# Minibinder variants against a Synechococcus DUF1830 protein

A phenylalanine sits in a loop of the DUF1830 domain-containing protein from Synechococcus, offering an aromatic ring beside strands that mix hydrophobic and charged side chains. This review compares variants of an 86-residue minibinder against that site. All structures were predicted, and every change in binding came from a computational assessment of those structures, with nothing measured.

Target sequence: MEYCYHNRSAALVVLRSDQEDFYMEKVAFPFDMVSFNAPAAAKVFVWGYCNGSVEVIDSFIVGESDDCS

Starting binder: SPLSLERRIREKIKSLIRALEENKELFRRFRGKNGVTTDVPLDENHTITVKFTFLPGGYLLLTFEVRDKGGNLVARAEGVVDLYAN

Predicted starting complex, target first:
Amino acid sequence: MEYCYHNRSAALVVLRSDQEDFYMEKVAFPFDMVSFNAPAAAKVFVWGYCNGSVEVIDSFIVGESDDCS
Amino acid sequence: SPLSLERRIREKIKSLIRALEENKELFRRFRGKNGVTTDVPLDENHTITVKFTFLPGGYLLLTFEVRDKGGNLVARAEGVVDLYAN
């Protein structure tokens, strides 16, 4: 299934998933959308630079927070 | 028009390079697999594929390929970012 993520921030982020049946690393530029194929219920972590460190700033399960039409 | 498209491509690529230069810390820590790519929409008819290639010495090569709806390559550009320079 194709899903998409909308980076609604002015900061660049990296989407990562590293689970048994799904591996992904994808850069999301500021204010842009990225599309990716994922199995149902895959969990995606959003990495960003926050307060001087790189950390997970958000996460979602595909199919729950899809902003693409 | 070709001039309008070329201007939009040039301006978008500059903004993508700037976004990366403002987020170098993420790329210093993030060392994804070789040839990581992302697709960035330019407009309803064009997509930019950005490829990230980590080079020796702390440099990051960005390769930009612009394709139309049919998958035809209509523009290509490269940029280099020094991940450890200010």

Each variant was made from the baseline, meaning the best design up to that point, and compared with it. The first baseline was the starting binder, which could not be placed on the target with confidence.

## K12E and L26G

With K12E and L26G, the binder was expected to bind less tightly. Both mutations lay in its first helix, where one reversed a charge and the other removed a hydrophobic side chain. Glycine tends to destabilize helices, which may have contributed, but neither design had a reliable pose and the two effects could not be separated. The pair was dropped.

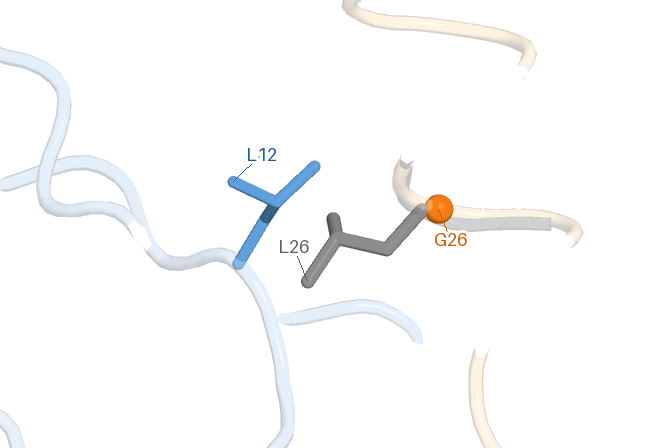
L26G near target Leu12, with the old binder laid onto the new pose, the old side chain in gray, the new residue in orange and the target in blue. Throughout, dashed lines are the polar contacts of just the one model drawn; the text follows the consensus of the predictions, so the two can differ.

## L26W and F52Y

The L26W and F52Y variant was predicted to bind less avidly than the baseline. It put a bulky indole on the binder's first helix and added a hydroxyl to a ring on its second strand. Either could have disturbed hydrophobic packing, though no trustworthy pose was available to show this. Neither was kept.

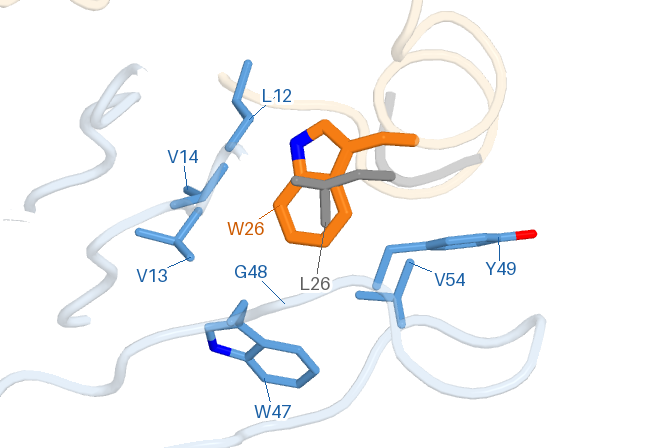
L26W among target Leu12, Val14, Trp47, Tyr49 and Val54.

## E25M and T38L

On this binder, E25M with T38L gave looser predicted binding. Polar residues in the first helix and first strand became hydrophobic, yet the binder's placement remained uncertain. Extra nonpolar surface was evidently not sufficient, and the starting design stayed as the baseline.

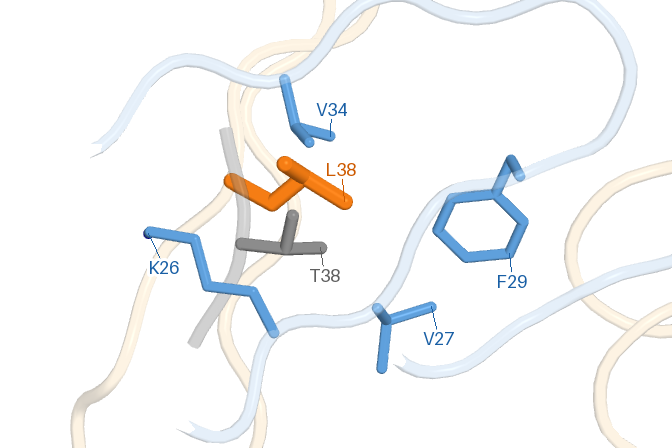
T38L with target Lys26, Val27, Phe29 and Val34.

## V50M

V50M kept predicted affinity at about the baseline level. On the binder's second strand, a short, branched side chain gave way to a longer, flexible one that was still hydrophobic. The pose remained unresolved, and the mutation was not carried forward.

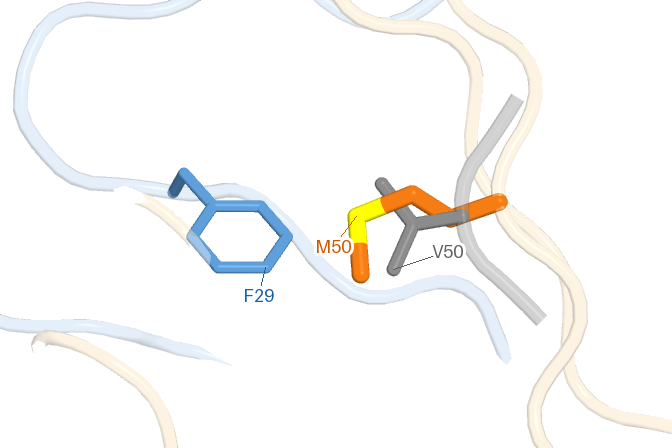
V50M beside target Phe29.

## G32K

G32K left modelled affinity essentially as it was. Lysine added a positive charge to a binder loop and removed some of glycine's backbone freedom. No dependable contacts could be assigned before or after, and the baseline retained Gly32.

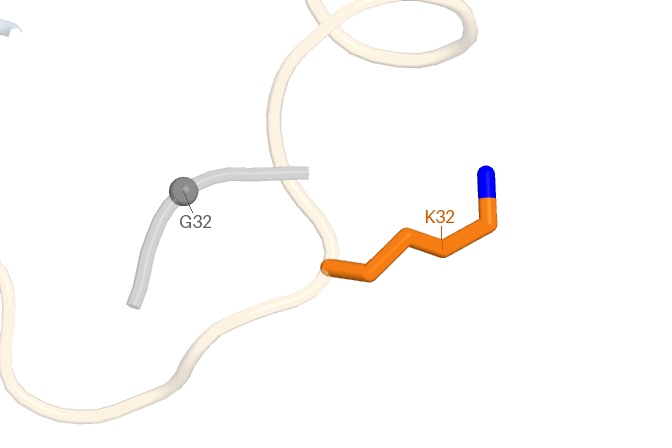
G32K with the old binder laid onto the new pose and no target residue close enough to draw.

## E25Y

With E25Y, the binder was expected to bind about as tightly as before. Exchanging an acid for an aromatic ring on the first helix did not settle how the binder sat on the target. The mutation was set aside.

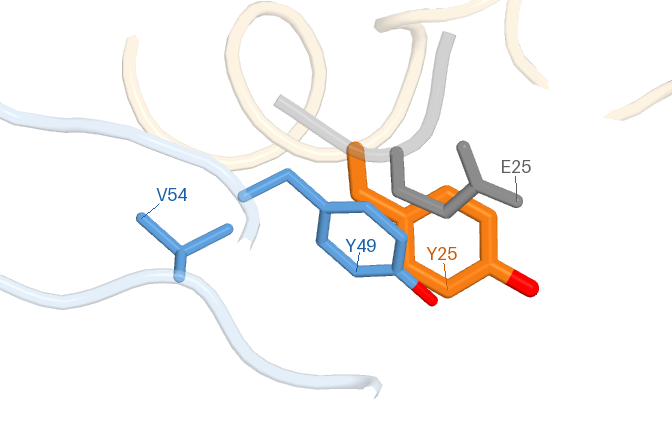
E25Y near target Tyr49 and Val54.

## T38M

The T38M variant was predicted to bind less avidly than the baseline. Threonine's branched side chain suits a strand and carries a hydroxyl, and methionine has neither feature. Either loss might have mattered on the binder's first strand, but the uncertain poses allowed no firm explanation. Thr38 stayed.

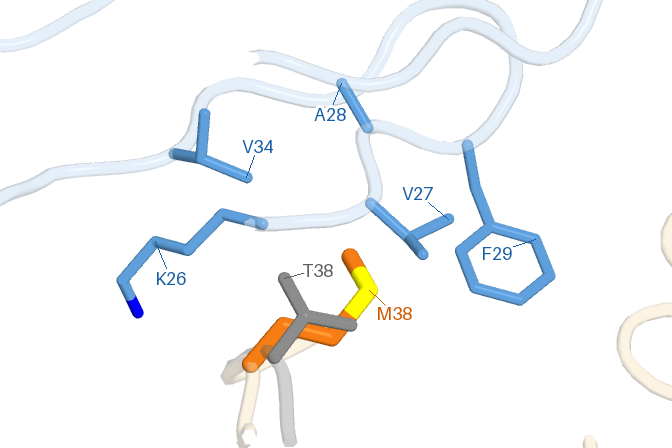
T38M with target Lys26, Val27, Ala28, Phe29 and Val34.

## G32H

For G32H, predicted binding was much like that of the baseline. Histidine, like lysine before it, left the binder without a well-defined placement, so the result said little about what this loop position would tolerate in a formed interface. The baseline was unchanged.

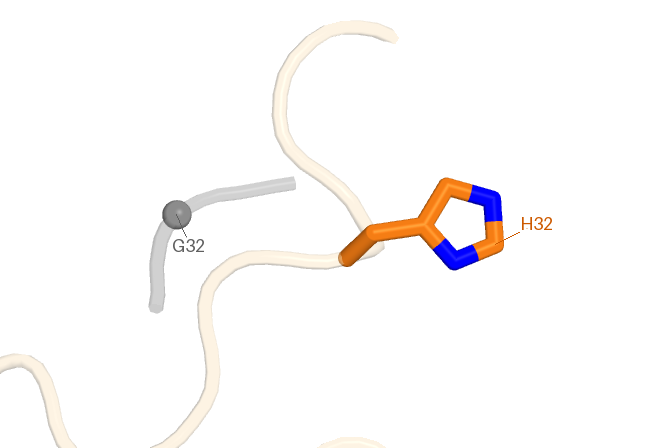
G32H with the old binder overlaid on the new pose and no target residue within drawing range.

## K33L

Relative to the baseline, K33L raised predicted affinity by a large margin. The complex now had a confident pose, in which Leu33 of the binder's loop rested against target Val14, Glu25 and Val27.

The two valines offer a nonpolar patch on the target's strands. Leucine can cover such a patch without the cost of burying lysine's charge, which plausibly explained the gain. A nearby glutamate might seem to call for lysine, but here the predictions preferred the hydrophobic residue. K33L was carried forward as the new baseline.

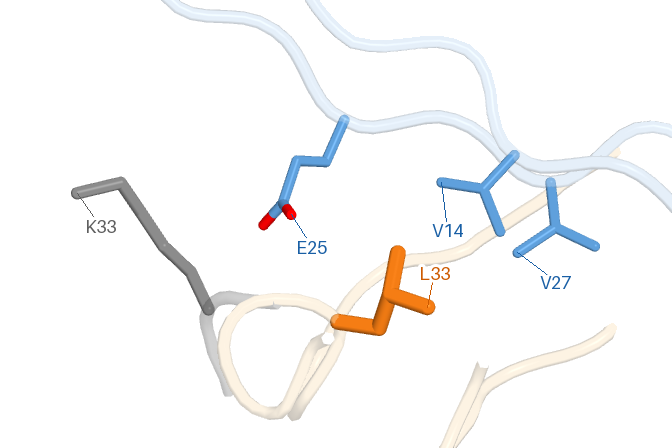
K33L with target Val14, Glu25 and Val27, the old binder laid onto the new pose.

## F27W

F27W sharply weakened predicted affinity. In the baseline, Phe27 on the binder's first helix lay against target Leu12 and Val27, the latter also a partner of binder Leu33. With tryptophan there, the binder could no longer be placed reliably. The larger ring system probably did not fit a space that suited a phenyl ring, and Phe27 was retained.

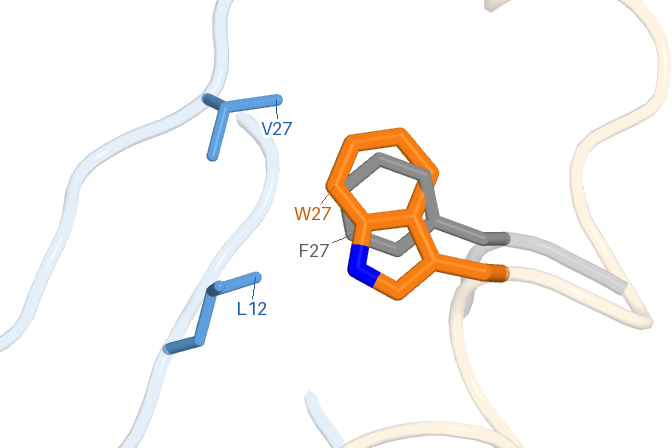
F27W beside target Leu12 and Val27.

## R29A

With R29A, the binder was expected to bind far less tightly. Arg29 on its first helix had touched target Val54, and alanine still did. Elsewhere, binder Glu25 lost its hydrogen bond to target Tyr49, while binder Lys12 gained a salt bridge with target Asp32.

These changes suggested a shift in how the helix sat, but they did not readily account for so large a loss. The baseline kept Arg29.

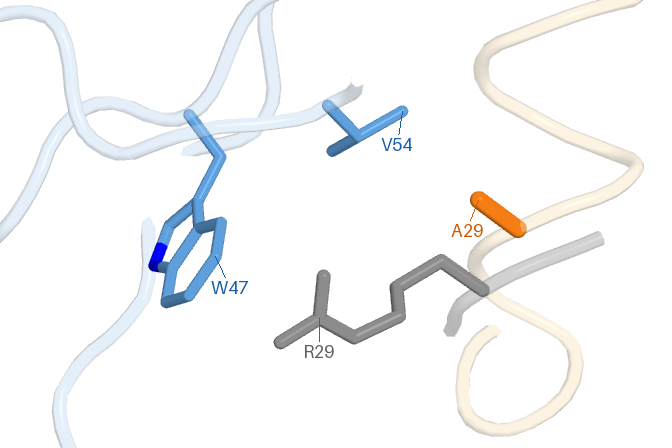
R29A near target Trp47 and Val54.

## F30M

The F30M variant was predicted to bind far less avidly than the baseline. Phe30, in the binder's loop, had contacted target Val14, Arg16, Trp47 and Val54. Methionine reached the valines but lost Arg16 and Trp47, both of which can interact favorably with an aromatic ring. The position therefore seemed to need a broad, flat side chain as well as a hydrophobic one.

Binder Leu26 also lost contact with target Trp47, and binder Glu25 lost its hydrogen bond to target Tyr49. Several new interactions failed to compensate: a salt bridge from binder Lys12 to target Asp32, a hydrogen bond from binder Asn23 to the backbone of target Leu12, and packing between binder Arg29 and target Tyr49. The mutation was dropped.

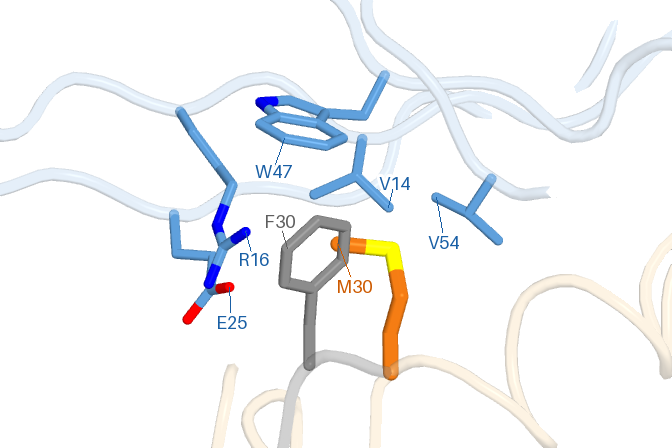
F30M among target Val14, Arg16, Glu25, Trp47 and Val54.

## L20V and E25P

Together, L20V and E25P gave tighter predicted binding. Both lay in the binder's first helix. Leu20 had only grazed target Leu12, whereas Val20 met the ring of target Phe29. Pro25 gave up the glutamate's hydrogen bond to target Tyr49 but remained packed against it, and binder Leu26 gained contact with the same tyrosine.

The hydrogen bond was thus dispensable in this setting, which cast doubt on it as the cause of the losses with R29A and F30M. Proline often bends a helix and may have improved the fit here, although neither mutation was tested alone. Both entered the baseline alongside K33L.

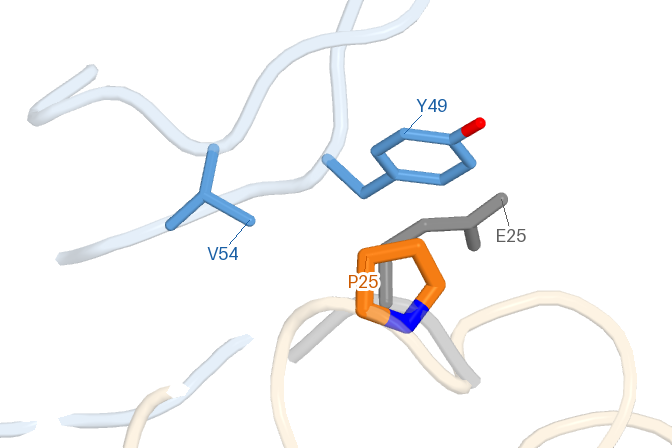
E25P beside target Tyr49 and Val54.

## L16W and T38W

Compared with that baseline, L16W with T38W lowered predicted affinity. On the binder's first helix, Trp16 preserved leucine's contact with target Phe29 and added a hydrogen bond to target Asp32. On the first strand, Thr38 had touched Phe29 and hydrogen-bonded to the backbone of target Val27. Trp38 spread across target Lys26, Val27, Phe29 and Val34 but lacked that bond.

The backbone hydrogen bond from binder Thr37 to target Lys26 disappeared too, as did the packing of binder Ala19 against target Phe29 and binder Leu26 against target Leu12. The added bulk may have pushed neighboring residues off the target. Neither tryptophan could be blamed individually, though every replacement of Thr38 had come with a poorer prediction. Both were discarded.

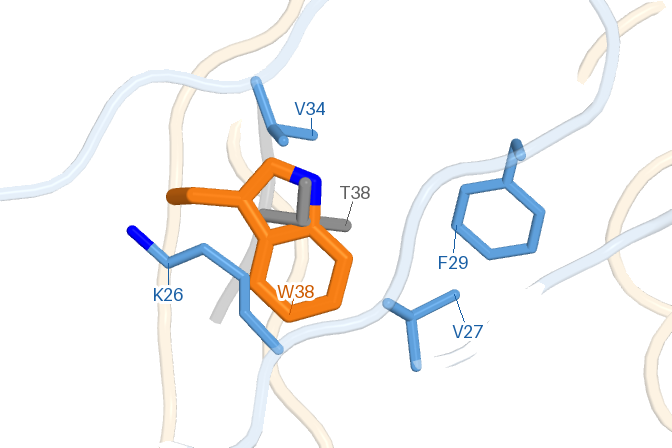
T38W with target Lys26, Val27, Phe29 and Val34.

## V36S

V36S improved modelled affinity. Val36 on the binder's first strand had leaned against target Lys26, while serine made only glancing contact with target Glu25. Binder Phe30, meanwhile, gained packing against that glutamate.

A small polar residue may have suited these charged neighbors better than valine, or let the adjoining loop settle closer. Serine's own contact was too slight to explain the gain. V36S joined the baseline.

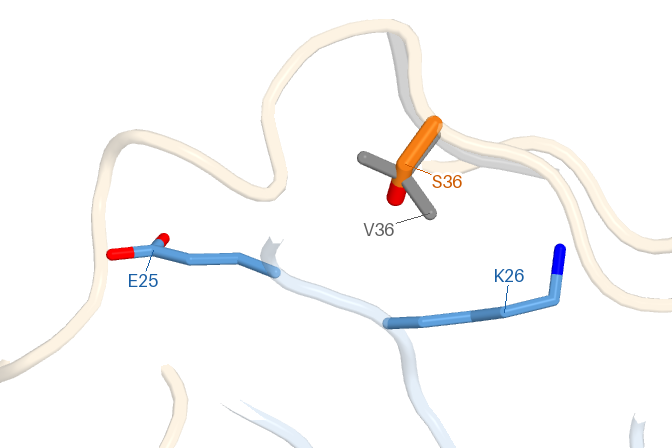
V36S near target Glu25 and Lys26.

## L26V and G32R

With L26V and G32R, the binder was expected to bind less tightly. Leu26 on its first helix had nestled among target Leu12, Val14, Trp47, Gly48, Tyr49 and Val54. The shorter valine no longer reached Leu12, Trp47 or Val54. In the binder's loop, Gly32 had made a backbone hydrogen bond to target Glu25, whereas Arg32 lay against target Tyr23 instead.

An underfilled hydrophobic pocket and a missing backbone bond were both credible causes, and this pair could not distinguish them. Neither mutation was kept.

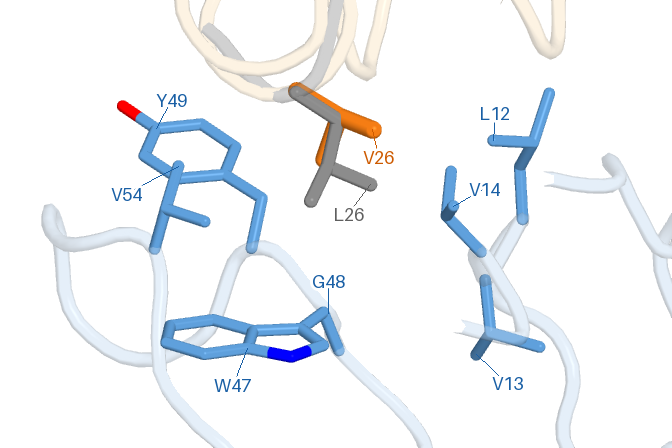
L26V among target Leu12, Val14, Trp47, Gly48, Tyr49 and Val54.

## L26F

The L26F variant was predicted to bind less avidly than the baseline. Phenylalanine reached the same target residues as leucine had, but its neighbor on the binder's helix, Phe27, lost contact with target Leu12. The rigid ring may have occupied the pocket at that neighbor's expense. Together with the paired variants carrying glycine, tryptophan or valine here, this suggested a preference for leucine's size and shape. Leu26 stayed.

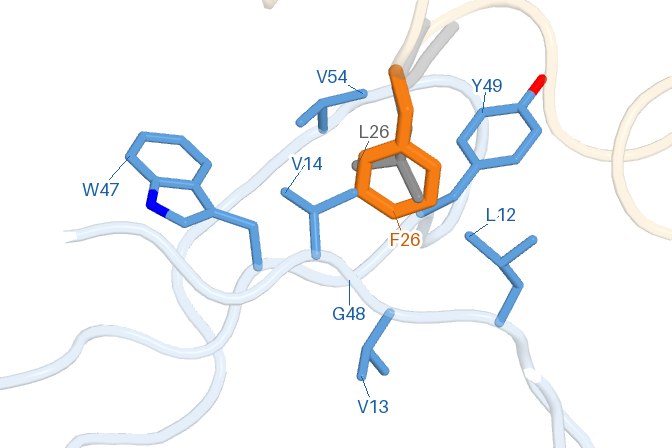
L26F among target Leu12, Val14, Trp47, Gly48, Tyr49 and Val54.

## V50A

For V50A, computed binding was about the same as the baseline's. Both valine and alanine on the binder's second strand touched target Phe29, so valine's extra methyl groups apparently contributed little. This agreed with the neutral result for V50M, although that came from a binder with no settled pose. Val50 was retained.

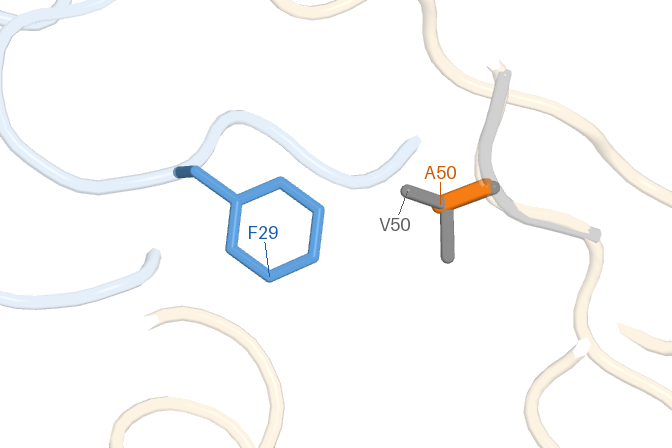
V50A beside target Phe29.

## The resulting design

The best design overall carried L20V, E25P, K33L and V36S. It had a confidently modelled interface and was predicted to bind far more tightly than the starting binder.

Final binder: SPLSLERRIREKIKSLIRAVEENKPLFRRFRGLNGSTTDVPLDENHTITVKFTFLPGGYLLLTFEVRDKGGNLVARAEGVVDLYAN

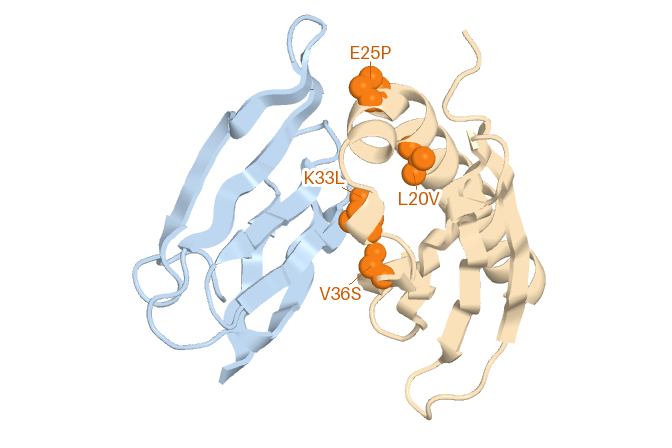
The whole final complex, with the target in pale blue, the binder in pale orange and the side chains that differ from the start as orange spheres.

## What this target wants from a binder

The predictions favored closely fitted hydrophobic side chains over the target surface formed by Leu12, Val14, Val27, Trp47, Tyr49 and Val54. On the binder, that meant leucine at 26, phenylalanine at 27, an aromatic ring at 30 reaching target Arg16 and Trp47, and leucine in place of lysine at 33. Binder Arg29, which finished against target Trp47, was strongly preferred to alanine for reasons that remained unclear.

Target Phe29 formed another center of packing, surrounded by binder Leu16, Ala19, Val20, Thr38, Val40, Val50 and Phe52. Within that group, position 50 tolerated a smaller residue. Val20 was favored in combination with binder Pro25, which lay against target Tyr49.

Hydrogen bonds ran along the target strand from Glu25 to Val27, made by the backbones of binder Gly32, Leu33 and Thr37 and by binder Thr38. Here the predictions favored threonine at 38 and a small polar serine at 36.

They disfavored tryptophan at binder position 27, methionine at 30, larger hydrophobic residues at 38 and every tested variant that replaced Leu26. New salt bridges or wider contact did not rescue variants that disturbed the existing packing and backbone hydrogen bonds.